The target was a metal-dependent transcriptional regulator from an unclassified Anaerotignum.

Target sequence: MTITPALENYLKIILELNEMGGGARVTNISQRFDVTKATVSQTVKRLMKHGLVTKDEGGAIFLTDFGKEKAMEVRNRNLVIKGFLTEVLGLDRQVSEEDACRMEHLISCETVEKLKGYLLKSR

Starting nanobody, numbered sequentially along the chain: DVQLVESGGGSVQAGGSLRLSCAASGKTGNINIMGWFRQAPGKEREGVAAGVSGDSSAYYADSVKGRFTVSLDNAENTVYLQMNSLKPEDTALYYCAAREGFILLRNFFKRPDYWGQGTQVTVSS

This is the structural model for those sequences.
Amino acid sequence: MTITPALENYLKIILELNEMGGGARVTNISQRFDVTKATVSQTVKRLMKHGLVTKDEGGAIFLTDFGKEKAMEVRNRNLVIKGFLTEVLGLDRQVSEEDACRMEHLISCETVEKLKGYLLKSR
Amino acid sequence: DVQLVESGGGSVQAGGSLRLSCAASGKTGNINIMGWFRQAPGKEREGVAAGVSGDSSAYYADSVKGRFTVSLDNAENTVYLQMNSLKPEDTALYYCAAREGFILLRNFFKRPDYWGQGTQVTVSS
């Protein structure tokens, strides 16, 4: 199953909110993406169907173990790309952050591992 | 914020071994590089070893290559330093350090983000 860029963005935000303590709320997610609560609820249902999140009785949204793994993969891709753009290409921080956010959803795992290898090689 | 707590320091005879550990707590989700520095009396602080979360890559100062090994336990957010074949010149206060994100690994010794309090290692002849 392929997780779409849209779903990956949701996983990133839910990870951040979970790390701040407690579960993510539909209202918090709606504000972060500037979309309706109805849109968020529909997307959360898709995430639940894919086994990526759960919702408790109070409506708080938590990543499953599988969801956390996938969210951390997206975060790792972002950090590697951003690091390469700033450290190797010397791009400005803002440009690097913007480009990393675009690239993280479209770039292959193999490419990311090659970029990471370049950053981490011993000299 | 991130807090780093070192442990495992102590006194040992030359040729002996010690294992240092450093637990990270707080907002550790973006910590990808952790490592060790040391400062001997009257000397500047120097980088010793750096390791990467989820990767076997490591970077070592020339003075410790082959004797020291850095490793990271992602599940416990803990970095270790295995120090073998210790020499009196390894006597120093050893600091844990951490960096958010990925940078050129060799640059970790120049730009860590967080520091621990230090743990003393003393090697007698």
């Amino acid at each position: 199953m392929t997780i779409t860029p849209a779903l990956e963005n949701y996983l990133k935000i839910i990870l951040e909110l979970n790390e701040m303590g407690g579960g993510a709320r539909v209202t918090n997610i709606s504000q972060r993406f500037d979309v309706t609560k109805a849109t968020v609820s529909q997307t959360v249902k898709r995430l639940m169907k894919h086994g990526l999140v759960t919702k408790d009785e109070g409506g708080a949204i938590f990543l499953t173990d599988f969801g956390k793994e996938k969210a951390m993969e997206v975060r790792n891709r972002n950090l590697v790309i951003k690091g390469f753009l700033t450290e190797v290409l010397g791009l400005d921080r803002q440009v690097s952050e913007e480009d990393a956010c675009r690239m993280e959803h479209l770039i292959s795992c193999e490419t990311v591992e090659k970029l990471k290898g370049y950053l981490l090689k011993s000299r | 914020d991130v807090q780093l707590v070192e442990s495992g320091g102590g006194s040992v005879q030359a040729g002996g071994s010690l294992r240092l550990s450093c637990a990270a707590s707080g907002k550790t989700g973006n910590i990808n590089i952790m490592g060790w520095f040391r400062q001997a009396p009257g000397k500047e602080r120097e980088g010793v070893a750096a390791g990467v979360s989820g990767d076997s890559s490591a970077y070592y100062a020339d003075s410790v290559k082959g004797r020291f090994t850095v490793s990271l336990d992602n599940a416990e957010n803990t970095v270790y330093l295995q120090m073998n074949s210790l020499k009196p010149e390894d006597t120093a206060l050893y600091y844990c350090a951490a960096r958010e994100g990925f940078i050129l690994l060799r640059n970790f010794f120049k730009r860590p983000d967080y520091w621990g309090q230090g743990t003393q290692v003393t090697v007698s002849s």

All structures and effects described here were predicted by a model, and none was tested in the laboratory.

## Step 1: Positions 102 and 111

The binder's CDR3 loop received F102->Y and R111->K. F102 had rested against target L79, V80 and K116, while R111 formed a salt bridge with target E87. The variant was predicted to bind better, and both mutations were kept. Y102 retained the ring's contacts and added a hydrogen bond to target N76, and K111 preserved the salt bridge. The new hydroxyl was the likelier source of the gain, although neither mutation was tried alone.

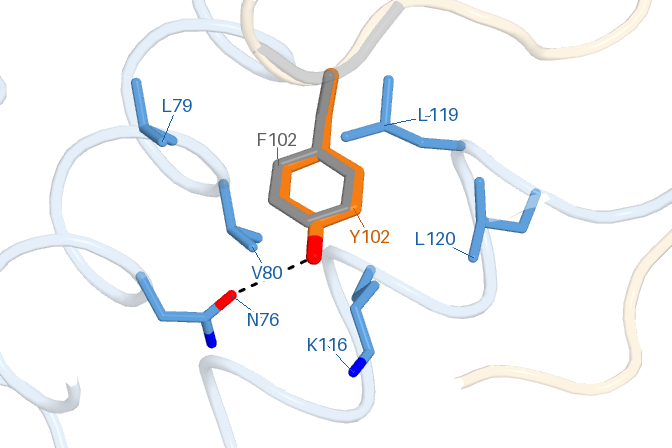
F102->Y, with the old side chain gray, the new one orange, and target residues including N76, L79, V80 and K116 blue. The close-ups each come from a single predicted structure, whose polar contacts are dashed; the discussion ignores those that don't recur across predictions.

## Step 2: Positions 103 and 104

I103->V and L104->F altered CDR3 residues lying against target E87. L104 also touched target L119 and hydrogen-bonded to E87 through its backbone. The pair ranked worse than the best design so far and was dropped. The mutated positions kept their contacts, and F104 reached target S122, but binder L105 lost its hold on target L119 and L120, and the K111 salt bridge broke. The altered side chains may have shifted the loop at their neighbors' expense.

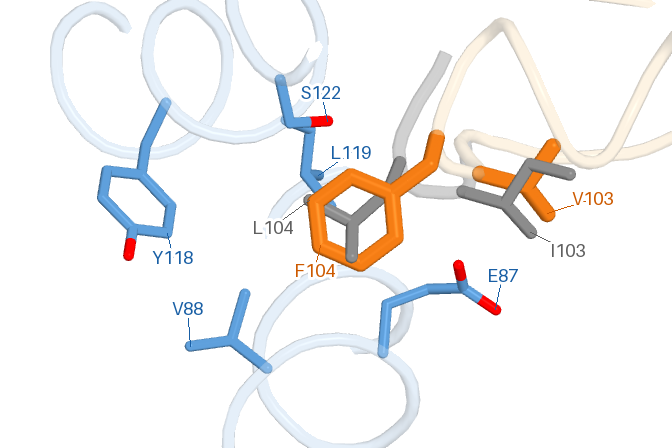
L104->F and I103->V beside target E87, V88, Y118, L119 and S122.

## Step 3: Positions 29, 102 and 105

G29->L in CDR1 accompanied Y102->N and L105->Y. G29 had grazed target E19 and R75, Y102 lay against L79, V80 and K116, and L105 touched L120 while sharing a backbone hydrogen bond with L119. The calculation strongly disfavored this variant and could not place it reliably on the target. Replacing the broad ring at 102 with a small amide plausibly removed needed nonpolar surface.

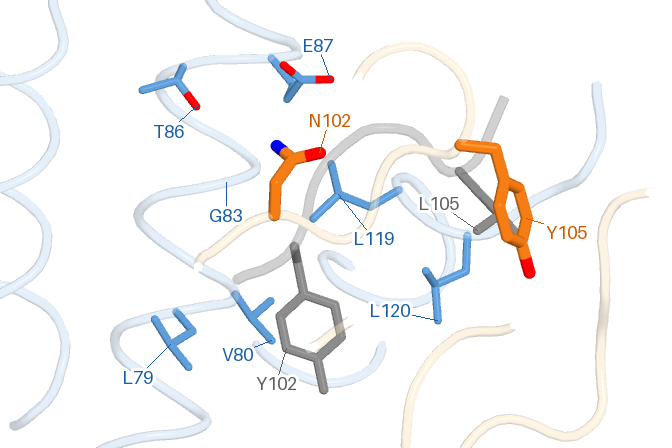
Y102->N and L105->Y, overlaid on the earlier pose, near target L79, V80, L119 and L120.

## Step 4: Positions 103, 105 and 107

I103->T, L105->M and N107->Y all fell in CDR3. I103 had leaned on target E87, N107 hydrogen-bonded to it, and L105 met target L119 and L120. By the model, the result was far less likely to bind. No dependable complex emerged, so it is only an inference that disturbing the partners of E87 contributed.

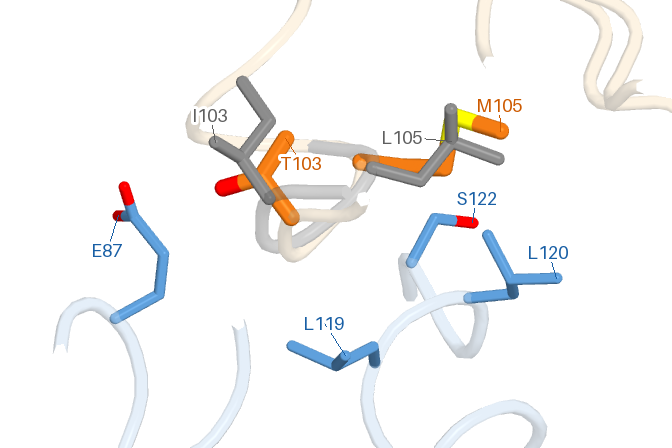
I103->T and L105->M with target E87, L119, L120 and S122.

## Step 5: Positions 55 and 58

In CDR2, D55->E lengthened an acidic side chain touching target L120, and A58->T enlarged a residue that only brushed target S122. This design ranked better, and both mutations were carried forward. E55 stayed against L120 and formed a salt bridge with target K116, despite lying near the like-charged target E113. Binder Y102 also gained contact with L120, while T58 remained peripheral. Glutamate's extra reach offered a reasonable explanation, though its effect was not isolated.

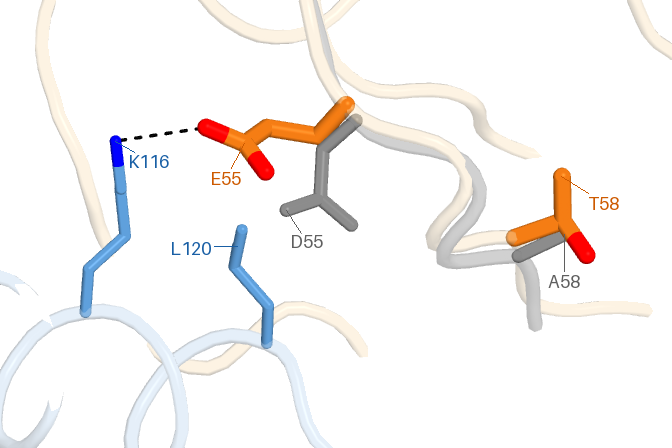
D55->E and A58->T with target K116 and L120.

## Step 6: Positions 30, 57 and 105

N30->G removed a CDR1 side chain at a position hydrogen-bonded to target R75, while S57->P and L105->F changed binder residues touching target L120. Binding was predicted to be much weaker, and the nanobody's placement became uncertain. Proline may have distorted CDR2, or phenylalanine may have fitted poorly where leucine had been.

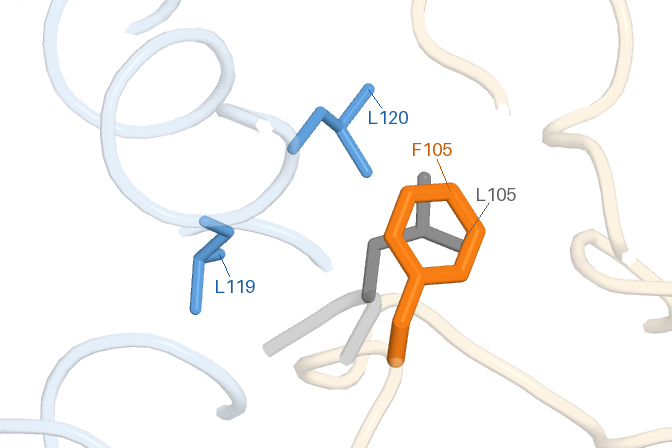
L105->F, superimposed on the earlier pose, beside target L119 and L120.

## Step 7: Positions 59, 102 and 105

This step combined Y59->K, Y102->W and L105->F. Y59 in CDR2 had contacted target S122, Y102 spanned the target surface from N76 to L120, and L105 adjoined target L119 and L120. The variant ranked far worse, with no trustworthy binding geometry. Tryptophan is bulkier than tyrosine and lacks its hydroxyl, so aromatic character alone may not have sufficed, but the other mutations could equally have been responsible.

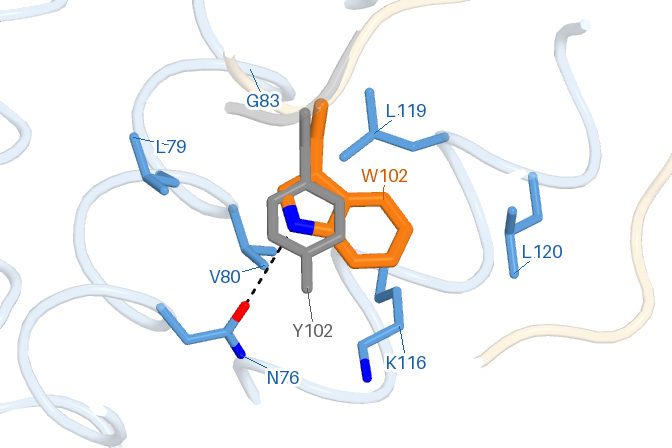
Y102->W among target N76, L79, V80, K116, L119 and L120.

## Step 8: Positions 52, 55 and 102

V52->A shortened a CDR2 side chain touching target L120, E55->N neutralized the partner of target K116, and Y102->L replaced the residue hydrogen-bonded to target N76. Together they were heavily disfavored by the calculation. The complex was too uncertain to interpret, although the combined loss of nonpolar surface, charge and a hydroxyl was a plausible cause.

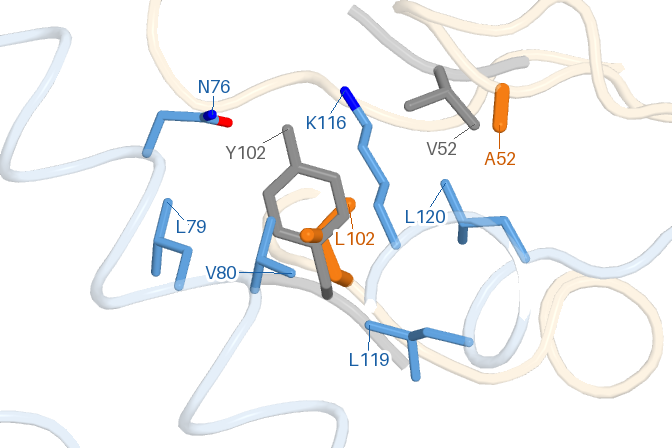
Y102->L and V52->A near target N76, L79, K116 and L120.

## Step 9: Positions 55, 102 and 104

The binder next received E55->S, Y102->E and L104->I. E55 had paired with target K116, Y102 covered target L79, V80 and L120, and L104 lay against target E87 and L119. The model judged this variant much less likely to bind and found no convincing orientation for it. A carboxylate at 102 would probably be costly to bury among nonpolar side chains, and serine could not supply a salt bridge.

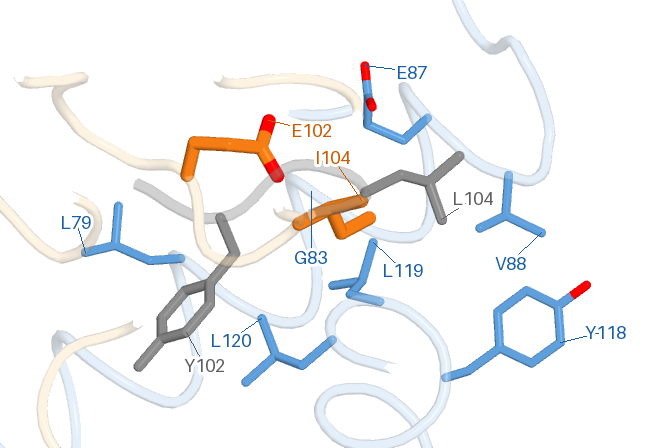
Y102->E and L104->I, laid over the earlier pose, with target L79, E87, L119 and L120.

## Step 10: Positions 29 and 107

G29->Q and N107->K changed polar contacts: in the best design so far, the G29 backbone hydrogen-bonded to target R75, and N107 to target E87. The variant was predicted to bind far more weakly. K107 did form a salt bridge with E87, but Q29 merely skimmed target E19 and R75. Binder N30 lost its hydrogen bond to R75, and L104 its backbone bond to E87. The added charge pair apparently could not compensate for the lost hydrogen bonds.

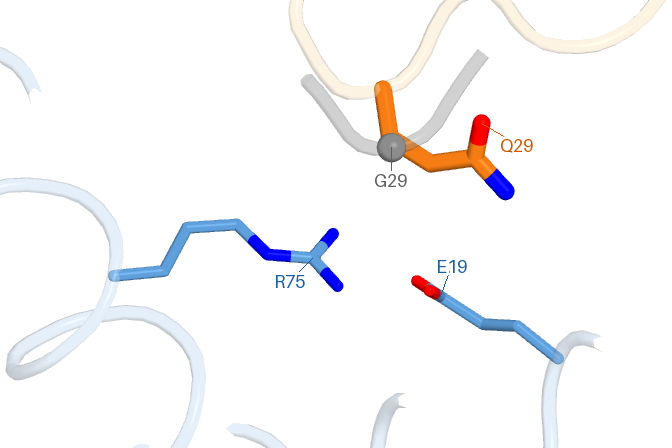
G29->Q beside target E19 and R75.

## Step 11: Positions 59 and 101

Y59->N removed a ring resting on target S122, and G101->V added bulk at a CDR3 position in faint contact with target L79. The design ranked much worse, and its position on the target was unresolved. Such modest contacts did not explain the size of the loss; perhaps the loop needed glycine's backbone freedom next to Y102.

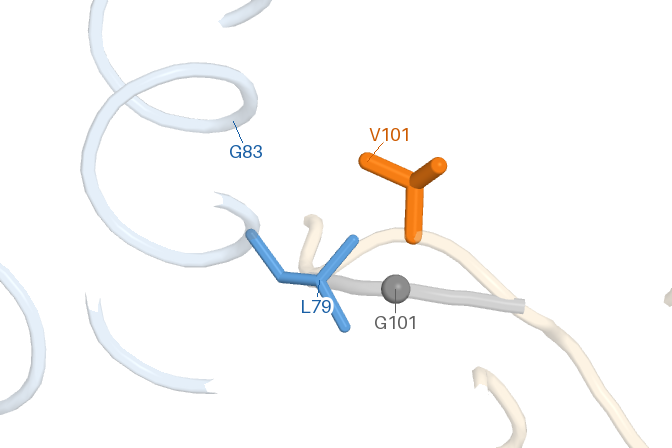
G101->V with target L79 and G83.

## Step 12: Positions 30, 104 and 106

N30->Y, L104->H and R106->S were made together. N30 had hydrogen-bonded to target R75, L104 engaged target E87 and L119, and R106 scarcely reached target R123. Predicted binding was far worse, without a well-defined complex. Polar histidine may have been a poor substitute for leucine against L119, though its share could not be separated.

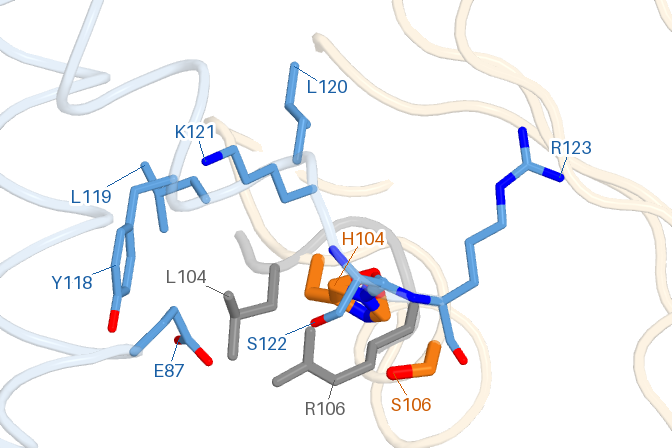
L104->H and R106->S near target E87, L119, S122 and R123.

## Step 13: Positions 59, 101 and 111

Y59->H and G101->S were joined by K111->G. Y59 had touched target S122, G101 lay at the edge of target L79, and K111 paired with target E87. The calculation disfavored the combination by a wide margin and left the binding mode unclear. Losing the salt bridge could have mattered, as could changing where CDR3 was flexible.

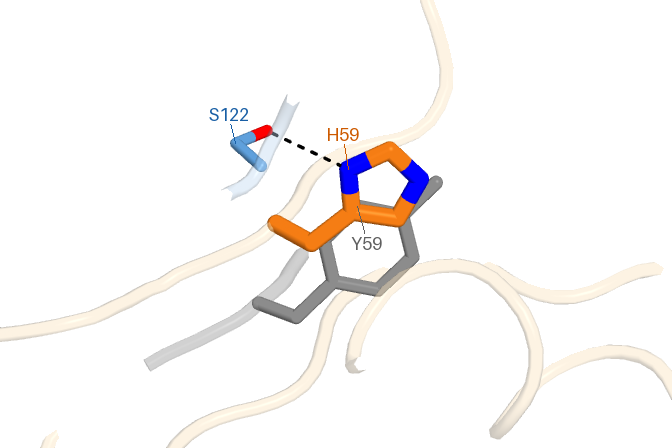
Y59->H beside target S122.

## Step 14: Positions 57 and 102

S57->F enlarged a small CDR2 residue against target L120, and Y102->K replaced the ring lying on target L79, V80, K116 and L120. This nanobody was far less likely to bind, by the model, and no credible arrangement was found. Lysine would have brought positive charge to a largely nonpolar patch beside K116, probably an unfavorable setting.

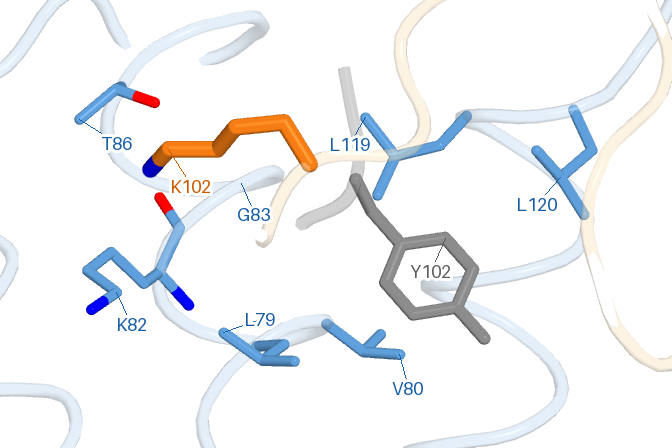
Y102->K, overlaid on the earlier pose, near target L79, V80, L119 and L120.

## Step 15: Positions 52 and 57

V52->Q and S57->F changed only CDR2, at residues that both contacted target L120. The pair ranked far worse and gave no reliable structure of the complex. Because the CDR3 sequence was unchanged, the result suggested that CDR2 had its own limits on bulk or polarity around L120.

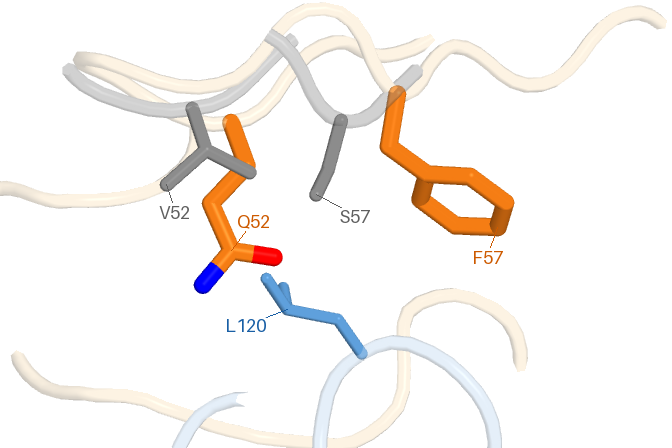
S57->F and V52->Q around target L120.

## Step 16: Positions 29 and 105

G29->H and L105->V affected binder residues whose backbones hydrogen-bonded to target R75 and L119, respectively; L105 also touched target L120. Much weaker binding was predicted, and new contacts could not be assigned with confidence. Backbone bonds depend on local shape, which a side chain at 29 or branching close to the backbone at 105 might have disturbed.

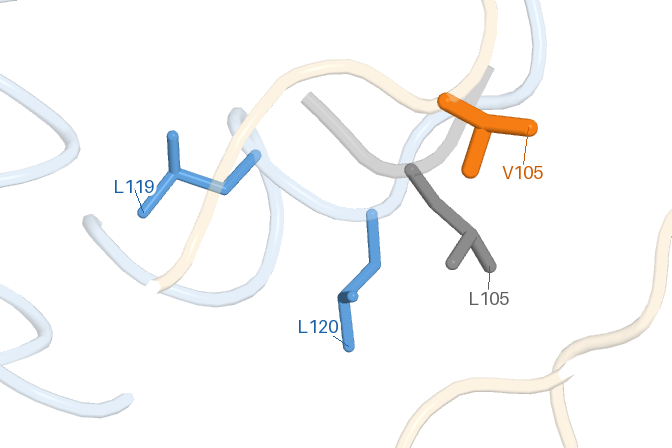
L105->V with target L119 and L120.

## Step 17: Positions 30, 32 and 53

N30->I and N32->V in CDR1 were combined with S53->R in CDR2. N30 had hydrogen-bonded to target R75, N32 lightly brushed target L79, and S53 had no consistent partner. The variant was predicted to bind more tightly, and all three mutations were kept. I30 gave up the hydrogen bond but settled against R75 and L79, and binder Y102 gained contact with target L119. V32 remained marginal, and R53 made no lasting contact. Isoleucine probably extended the nonpolar interface, although indirect effects of its companions could not be excluded.

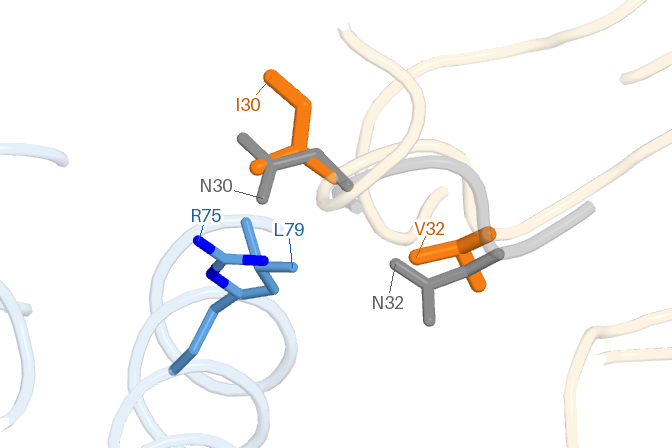
N30->I and N32->V beside target R75 and L79.

## What the predictions favored

The design from step 17 was the best overall and ranked far better than the starting nanobody. It carried N30->I, N32->V, S53->R, D55->E, A58->T, F102->Y and R111->K, and its interface was modelled with confidence.

Final sequence: DVQLVESGGGSVQAGGSLRLSCAASGKTGIIVIMGWFRQAPGKEREGVAAGVRGESSTYYADSVKGRFTVSLDNAENTVYLQMNSLKPEDTALYYCAAREGYILLRNFFKKPDYWGQGTQVTVSS

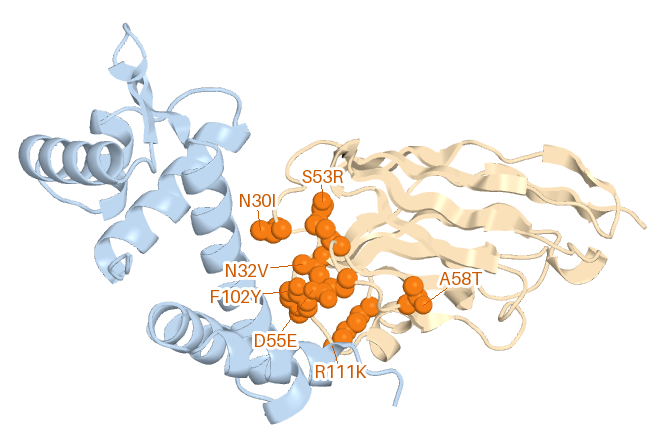
The whole final complex, with the target pale blue, the binder pale orange, and side chains that differ from the start as orange spheres.

The predictions favored a binder that covered the target's nonpolar helical surface at L79, V80, L119 and L120 while satisfying the polar residues around it. Tyrosine at binder position 102 did both, with its ring on that surface and a hydrogen bond to target N76. Aliphatic side chains at binder positions 30, 52, 104 and 105, with a small serine at 57, completed the cover. Target K116 was matched by glutamate at 55, and target E87 by isoleucine at 103, asparagine at 107 and a positive charge at 111. The backbones of binder G29, L104 and L105 supplied further hydrogen bonds.

The calculation disfavored every variant that replaced binder Y102, L104 or L105, even conservatively, or gave G29 or G101 a side chain, or put proline or phenylalanine at 57. These mutations always came with others, so each is a caution rather than a separate rule. Overall, the predictions favored extending contacts while preserving the backbone hydrogen bonds, and went against new contacts gained at their expense.